# Shaping a nanobody against tRNA pseudouridine synthase A

Our target is bacterial tRNA pseudouridine synthase A: MRFLISITYDGTNFKGFQKQVKLRTIQGEIEKVLKRINNNQEVDLIASGRTDALVHAKEQKAHFDLTIKIKTYKLKQALNSYLPKDIYVNKVCEVSNNFHARYNVKEKTYEYVINMGEYNPLERNYIYQYNKLLNIKKIKKALKYLIGEHDFKAFVSADEKRNNYVRIINKVKIKKCKNKLMITFTGNGFLKHMIRNIIGVIILISEGKKETSYMNEILNNQNKNHFNITAPAGGLYLKKVRYKEEK

Our starting nanobody, numbered sequentially along the chain, is: QVQLVETGGGLVQTGGSLRLSCKASGRSIIDYTMGWFRQAPGKERDFVAKIFGSNGFTTYADSVKGRFTISRDNASNMVYLLMNNLKPEDTAVYYCAAEPEVYYEDDEDDEDEYWGQGTQVTVSS

In silico complex, binder last:
């Protein structure tokens, strides 16, 4: 019987989502609880995508298979009663055995949050403490270059090997609330460090250290001496994962 | 500001075809995702189709896949919906919509979405 869960987590005390030997991970904690629920039989948790160490999620999606019979509301209660306080299951659905939480994704949304105001130590793990004003007009102009289908290899660390760096960014939203800037990226998938490196580039552009067209220069030049700032992981949230056509 | 005006609606028999047009003015649509929606009497507005400005990717509601085609002409600032094999269930007011690809909520010079006035499509049996 296959289930799909929606998960919120605070990434601060995790070494990422993907299970690693001897490291505290989101997948590791959830699989431990699922095994306990599933009569001590191993359960593989398959997420829509991995999040790096310190990265948060408002809505991570994952599927798994249980050999026991259990109602979804009871499964939610059992999961949340055993999980540590920094992970919470918001929803449990029964899904088809043909459903795949990674391969059936239509769209993902990430949000990056920046404090432009005075430093706040209470927020240091959740909001990038930039503590200076940002030039939103330059940022908007620079981000336009990223819309559509592109090879994003230049925004991934140099030693990351993949068969395909082509991704689609469908939409970017910029919201300002008091001294906080929230930038959301919606697309078909995002490469390791990709959003955090994009944020690093828009900081350089906002400061006037590079022209807005520098964003396009990076996309078109794979020789990689363009930048070396990666924004902090704690400002990044996996906000939404969508499996249906957008309305 | 973007203004959208739909044309091409009318009465057509089952199995027939219509082509809706949406003229955009005020700004180039190249930076917008354009879409068609419809509202039948007594029902909520439903998604029909959309086309992205930058990558040209299209999506369709399941009820219209294979029958409807959305397209855009950025030079003329036009969006089209070609509707083939029309059914009585397609009877509705059809609306053109625009959503900026990069949107800033603090609203100096753009909105999160724009809508046209609608054009009536009636499919008779």
């Amino acid at each position: 019987m296959r289930f799909l869960i929606s998960i919120t987590y605070d990434g601060t005390n995790f070494k990422g989502f993907q299970k690693q030997v001897k490291l505290r991970t989101i997948q590791g904690e959830i699989e431990k609880v699922l095994k306990r629920i599933n009569n001590n039989q191993e359960v593989d948790l398959i997420a829509s995508g991995r999040t790096d160490a310190l990265v948060h999620a408002k809505e991570q999606k994952a599927h798994f298979d249980l050999t026991i019979k259990i109602k979804t509301y009871k499964l939610k209660q059992a999961l949340n009663s055993y999980l540590p306080k920094d992970i919470y299951v918001n929803k449990v659905c029964e899904v088809s055995n043909n459903f795949h939480a990674r391969y059936n994704v239509k769209e993902k949304t990430y949000e990056y949050v920046i404090n432009m105001g005075e430093y706040n130590p209470l927020e240091r793990n959740y909001i990038y403490q930039y503590n200076k004003l940002l030039n939103i007009k330059k940022i908007k102009k620079a981000l336009k270059y990223l819309i559509g289908e592109h090879d994003f290899k230049a925004f991934v660390s140099a030693d990351e090997k993949r068969n395909n760096y082509v991704r689609i960014i469908n939409k970017v939203k910029i919201k300002k609330c008091k001294n906080k800037l929230m930038i959301t990226f919606t697309g078909n998938g995002f490469l390791k460090h990709m959003i955090r490196n994009i944020i690093g580039v828009i900081i350089l552009i906002s400061e006037g250290k590079k022209e807005t067209s520098y964003m396009n220069e990076i996309l078109n030049n794979q020789n990689k001496n363009h930048f070396n700032i990666t924004a902090p992981a704690g400002g990044l949230y996996l906000k939404k994962v969508r499996y249906k056509e957008e309305k | 500001q973007v203004q959208l005006v739909e044309t091409g609606g009318g009465l057509v028999q089952t199995g027939g075809s219509l082509r809706l047009s949406c003229k955009a003015s005020g700004r180039s649509i190249i930076d917008y995702t354009m879409g068609w929606f419809r509202q039948a009497p007594g029902k909520e507005r439903d998604f029909v189709a959309k086309i992205f400005g930058s990558n040209g990717f299209t999506t369709y509601a399941d009820s219209v896949k294979g029958r409807f085609t959305i397209s855009r002409d950025n030079a003329s600032n036009m969006v089209y919906l070609l509707m083939n094999n029309l059914k009585p269930e397609d009877t509705a007011v059809y609306y053109c919509a625009a959503e900026p690809e990069v949107y800033y909520e603090d609203d100096e010079d753009d909105e999160d979405e724009y809508w046209g006035q609608g054009t009536q499509v009636t499919v008779s049996s």

Every structure and outcome here is a computer prediction, with nothing measured in a lab.

## CDR3, CDR2 and the target's helix and strands

We begin with V102I and E105D in the nanobody's CDR3. Of the two, this variant and the starting design, the better predicted binder is the start, which remains our template, the best design so far. There, V102 nestles among target K140, L143, K144, I147 and V172, while E105 pairs its backbone with target I174 and rests against K175. The variant cannot be placed reliably. Isoleucine may crowd the pocket, but either substitution could be responsible.

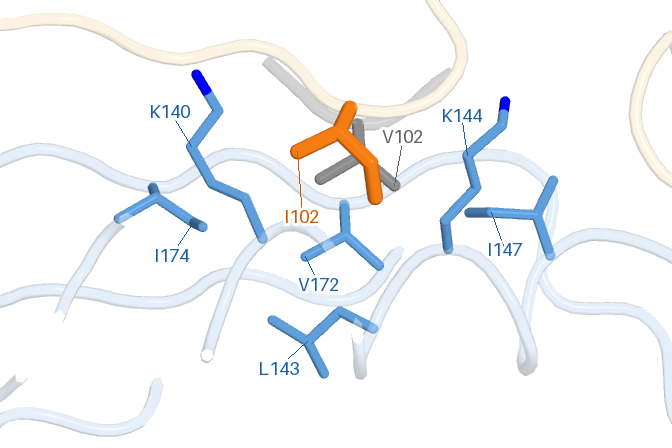
V102I is shown with target K140, L143, K144 and I147, the old side chain gray, the new one orange and the target's residues blue. Here and below, any dashes link polar atoms that lie close in one sampled model; only those that persist from model to model count as bonds in the text.

Next come F52L in CDR2 and Y103N in CDR3, which are expected to weaken the complex. In the template, F52 leans on target N170, while Y103 pairs its backbone with target V172 and I174 and lies against K173. No dependable arrangement emerges for the variant, perhaps because both rings supply useful packing surface.

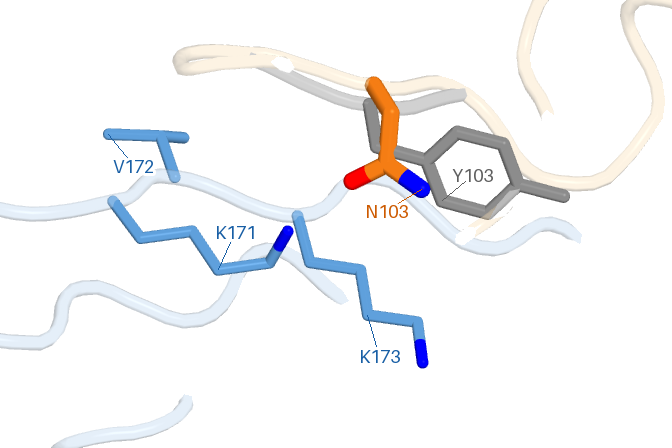
Y103N is shown beside target K171, V172 and K173.

Round three combines S54V in CDR2 with V102F. Benchmarked against the template, it ranks far lower for predicted binding. The original S54 only grazes target I147 and G148, whereas V102 is closely surrounded. We might suspect that phenylalanine is too large, though there is no trustworthy pose to check.

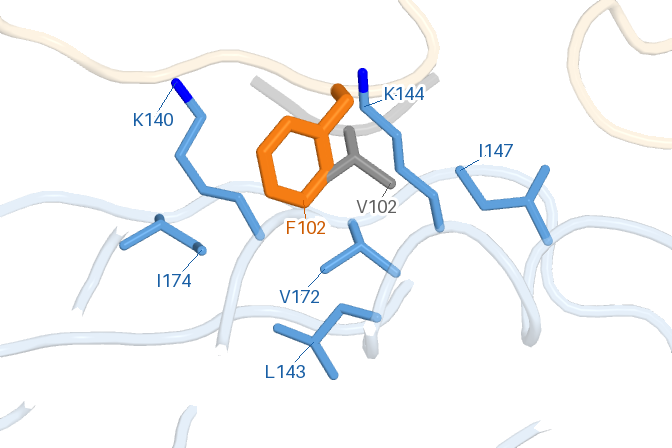
V102F appears among target L143, K144, I147 and V172.

Now take F52Y and N55H, both in CDR2. Between template and variant, the better predicted binder is the template, by far. Its F52 contacts target N170, and its N55 brushes target G148 and E149. Larger side chains may fit poorly so close to the target's backbone, but the variant's placement is too uncertain to tell.

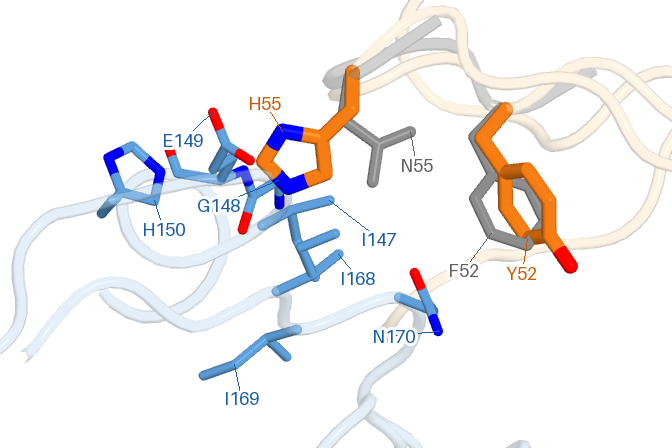
F52Y and N55H are laid onto the template's pose near target G148, E149 and N170.

Round five brings E101R and V102Y, a pair expected to weaken the complex greatly. The template's E101 rests on target I147 and pairs its backbone with V172. The new contacts are unresolved, but a positive charge near a lysine-rich surface and a large ring in valine's place are both plausible liabilities.

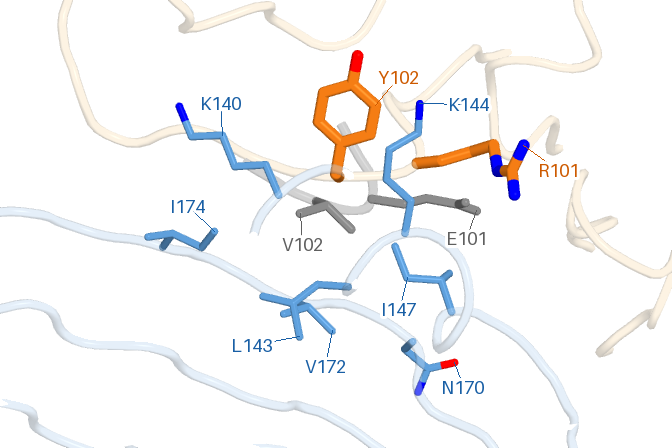
E101R and V102Y are shown with target K140, K144, I147 and V172.

Round six tries P100N and E101D in CDR3. Against the template, this variant ranks higher for predicted binding. Where P100 only skims target K171, N100 makes a backbone hydrogen bond to it. D101 keeps glutamate's charge, packing and backbone pairing. Elsewhere, binder K50 loses its salt bridge to target E246, and binder Y103 its packing on target K173. The new hydrogen bond may outweigh those losses, although we cannot separate the substitutions. Both enter the template.

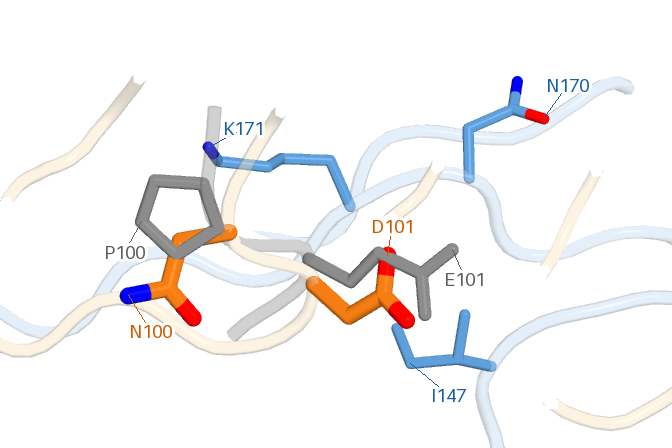
P100N and E101D appear beside target I147, N170 and K171.

## The helix-side pocket and the paired backbone

Our next substitutions are F57L in CDR2 and V102T. Of the two designs, the template is predicted to bind better. F57 lies against target E149 and I168, while L57 keeps only I168. T102 still meets target K140, L143 and K144 but loses I147 and V172. Binder Y103 regains target K173, yet the thinner packing at the substituted sites may matter more. Threonine is nearly valine's shape, so its hydroxyl may be what sits poorly here.

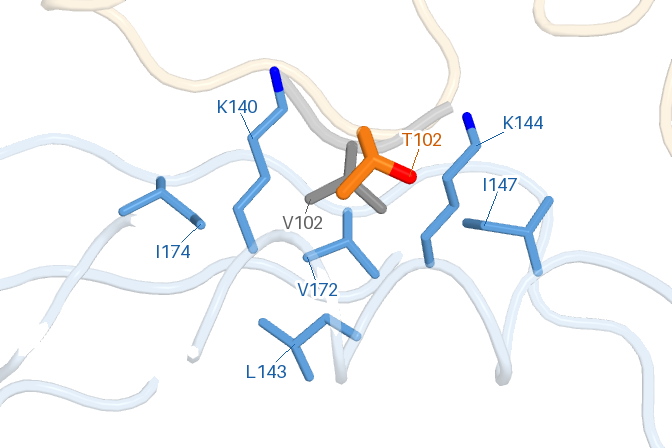
V102T is shown among target K140, L143, K144, I147 and V172.

Round eight pairs V102D with E105V, and we expect a much weaker complex. The template has V102 in the pocket and E105 against target K175, while the variant finds no convincing pose. Burying a carboxylate is generally costly, and removing an acid beside a lysine could add to the penalty.

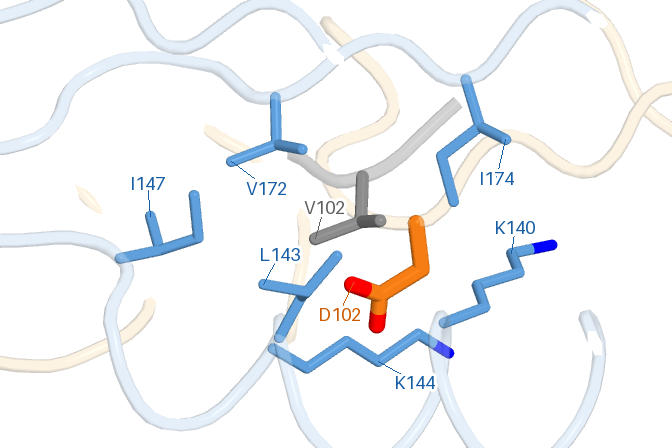
V102D is laid onto the template's pose among target L143, K144, I147 and V172.

Then come Y103T and D110G, both in CDR3. Compared with the template, they rank far lower for predicted binding. Beforehand, Y103 pairs with the target's strand and D110 lightly touches target K140. Afterwards, no contacts can be assigned with confidence. Losing the ring or adding a flexible glycine might unsettle the loop.

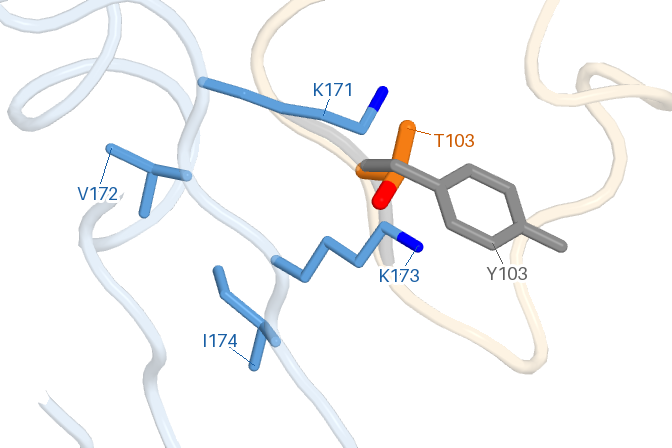
Y103T is shown along target K171, V172, K173 and I174.

Round ten tests F57T with Y103G. The better predicted binder is the template, by a wide margin. T57 gives up target I168 but stays against E149 and hydrogen-bonds to its backbone. G103 retains the pairing with target V172 and I174. Meanwhile, binder D31 loses target K144, and binder F52 loses target N170. Backbone pairing alone thus seems insufficient, and the rings may help position the surrounding loops.

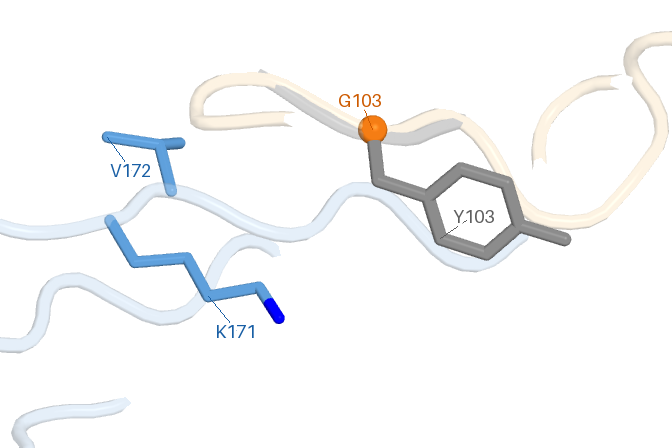
Y103G appears beside target K171 and V172.

## The target's lysines and their neighbors

Consider D31Y in CDR1 together with F52W. These are expected to weaken the complex substantially. D31 lies against target K144 and forms a salt bridge with it, whereas Y31 hardly reaches it. W52 keeps phenylalanine's contacts with target G148, I168 and N170 and adds a hydrogen bond to N170. Binder D110 also gains a salt bridge to target K140. The missing acid at 31 or the bulk of tryptophan may outweigh these additions.

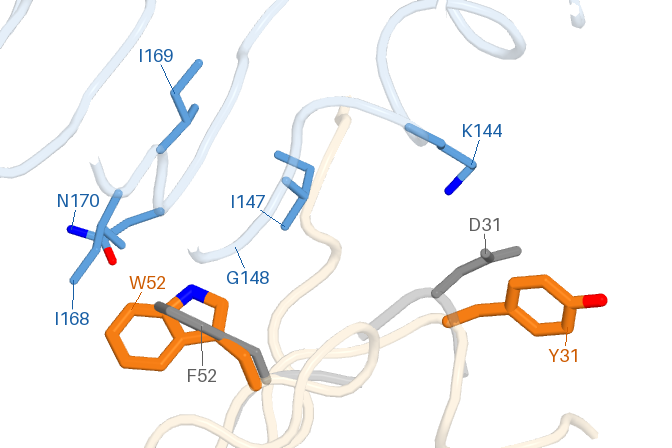
D31Y and F52W are shown with target K144, G148, I168 and N170.

Round twelve introduces E99D and E113F in CDR3. Benchmarked against the template, the variant ranks higher for predicted binding. D99 keeps the salt bridge to target K171 without glutamate's packing, and F113 just grazes that lysine, where E113 has no stable contact. The salt bridge to target K144 passes from binder D31 to D101, with D31 trading its packing for a backbone hydrogen bond. Binder F52 slips off target N170. This rearranged charge pairing may help, and we carry both substitutions forward.

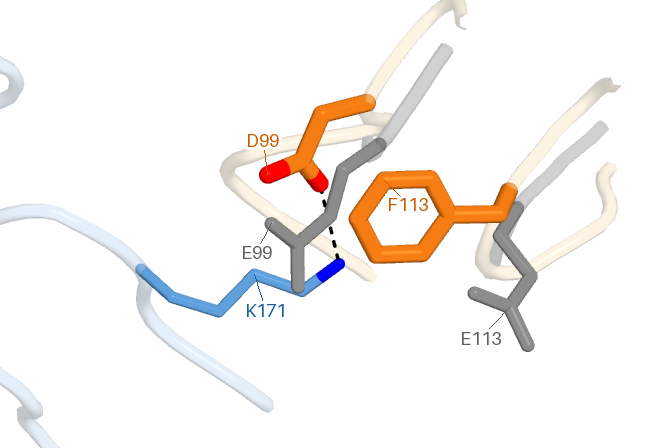
E99D and E113F are shown with target K171.

Now we try Y32F in CDR1 and Y104I in CDR3. Of the two designs, the template is much the better predicted binder. Y32's faint contact with target K144 disappears. I104 keeps tyrosine's contacts with target I136 and I174 and adds K140, while its neighbors gain packing on target K171 and K173. However, salt bridges from binder D107 to target K140 and from binder D112 to target K173 vanish, which may explain the drop.

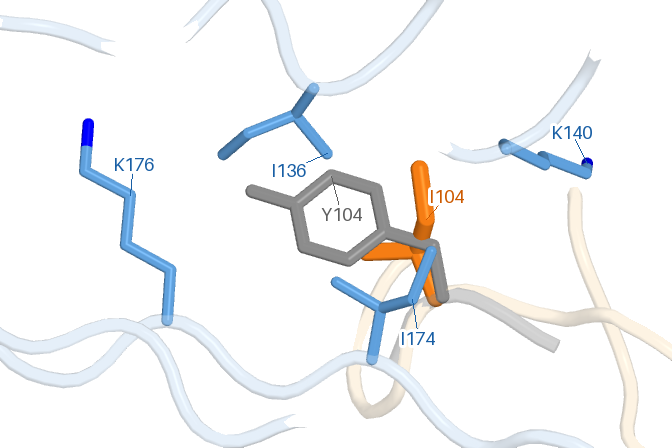
Y104I appears among target I136, K140, I174 and K176.

## CDR2 and the rim of the interface

Round fourteen combines S54N with the reversion F113E, and is expected to leave the complex about as strong as before. N54 preserves serine's hydrogen bond to the backbone of target I147, and E113 gives up the slight touch on target K171. Target K144 switches its salt bridge from binder D101 back to D31. This suggests that neither F113 nor that particular pairing is essential. We keep the template.

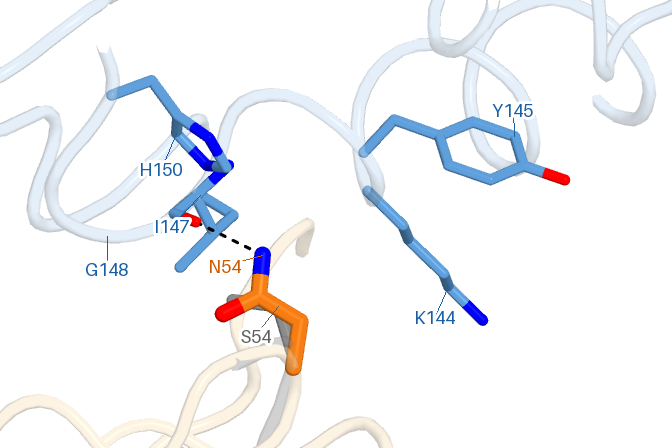
S54N is shown near target K144, I147, G148 and H150.

Round fifteen brings I30T in CDR1 and K50R in CDR2. Set against the template, the variant ranks higher for predicted binding. Neither residue at 30 holds a lasting target contact. K50 hydrogen-bonds to target N170, whereas R50 merely brushes it, and binder F52 settles back against N170. These contacts do not clearly explain the gain. Both substitutions are kept.

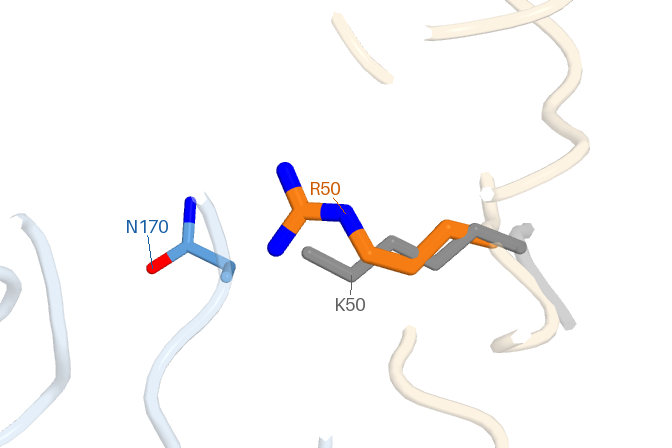
K50R is shown beside target N170.

## The whole interface

Our best design carries I30T, K50R, E99D, P100N, E101D and E113F. It has a confidently modelled interface and ranks far above the start for predicted binding.

Its sequence is: QVQLVETGGGLVQTGGSLRLSCKASGRSITDYTMGWFRQAPGKERDFVARIFGSNGFTTYADSVKGRFTISRDNASNMVYLLMNNLKPEDTAVYYCAADNDVYYEDDEDDEDFYWGQGTQVTVSS

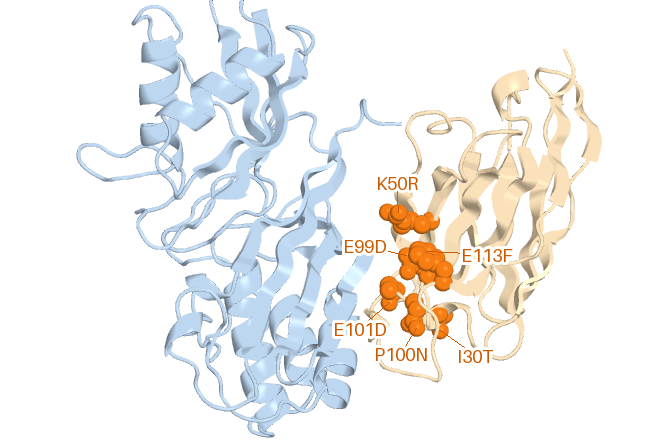
The final complex shows the target in pale blue and the binder in pale orange, with side chains that differ from the start as orange spheres.

So what does this target want? The predictions favor a CDR3 whose backbone at 101, 103 and 105 pairs with target V172 and I174, with a compact hydrophobic valine at 102 and tyrosines at 103 and 104. Around that core, they favor acids facing the target's lysines: binder D99 and D112 at K171, D112 also at K173, D101 at K144, and D107 and D110 at K140. Binder N100 and D31 add backbone hydrogen bonds. In CDR2, they favor phenylalanines at 52 and 57 around target I168, and small polar residues at 54 and 55 that hydrogen-bond to the target's backbone.

Because substitutions come in pairs, each individual preference is an inference. With that caution, the predictions steer us away from bulky, polar or charged residues at 102, from a positive charge at 101, and from replacing the aromatic residues at 52, 57, 103 and 104.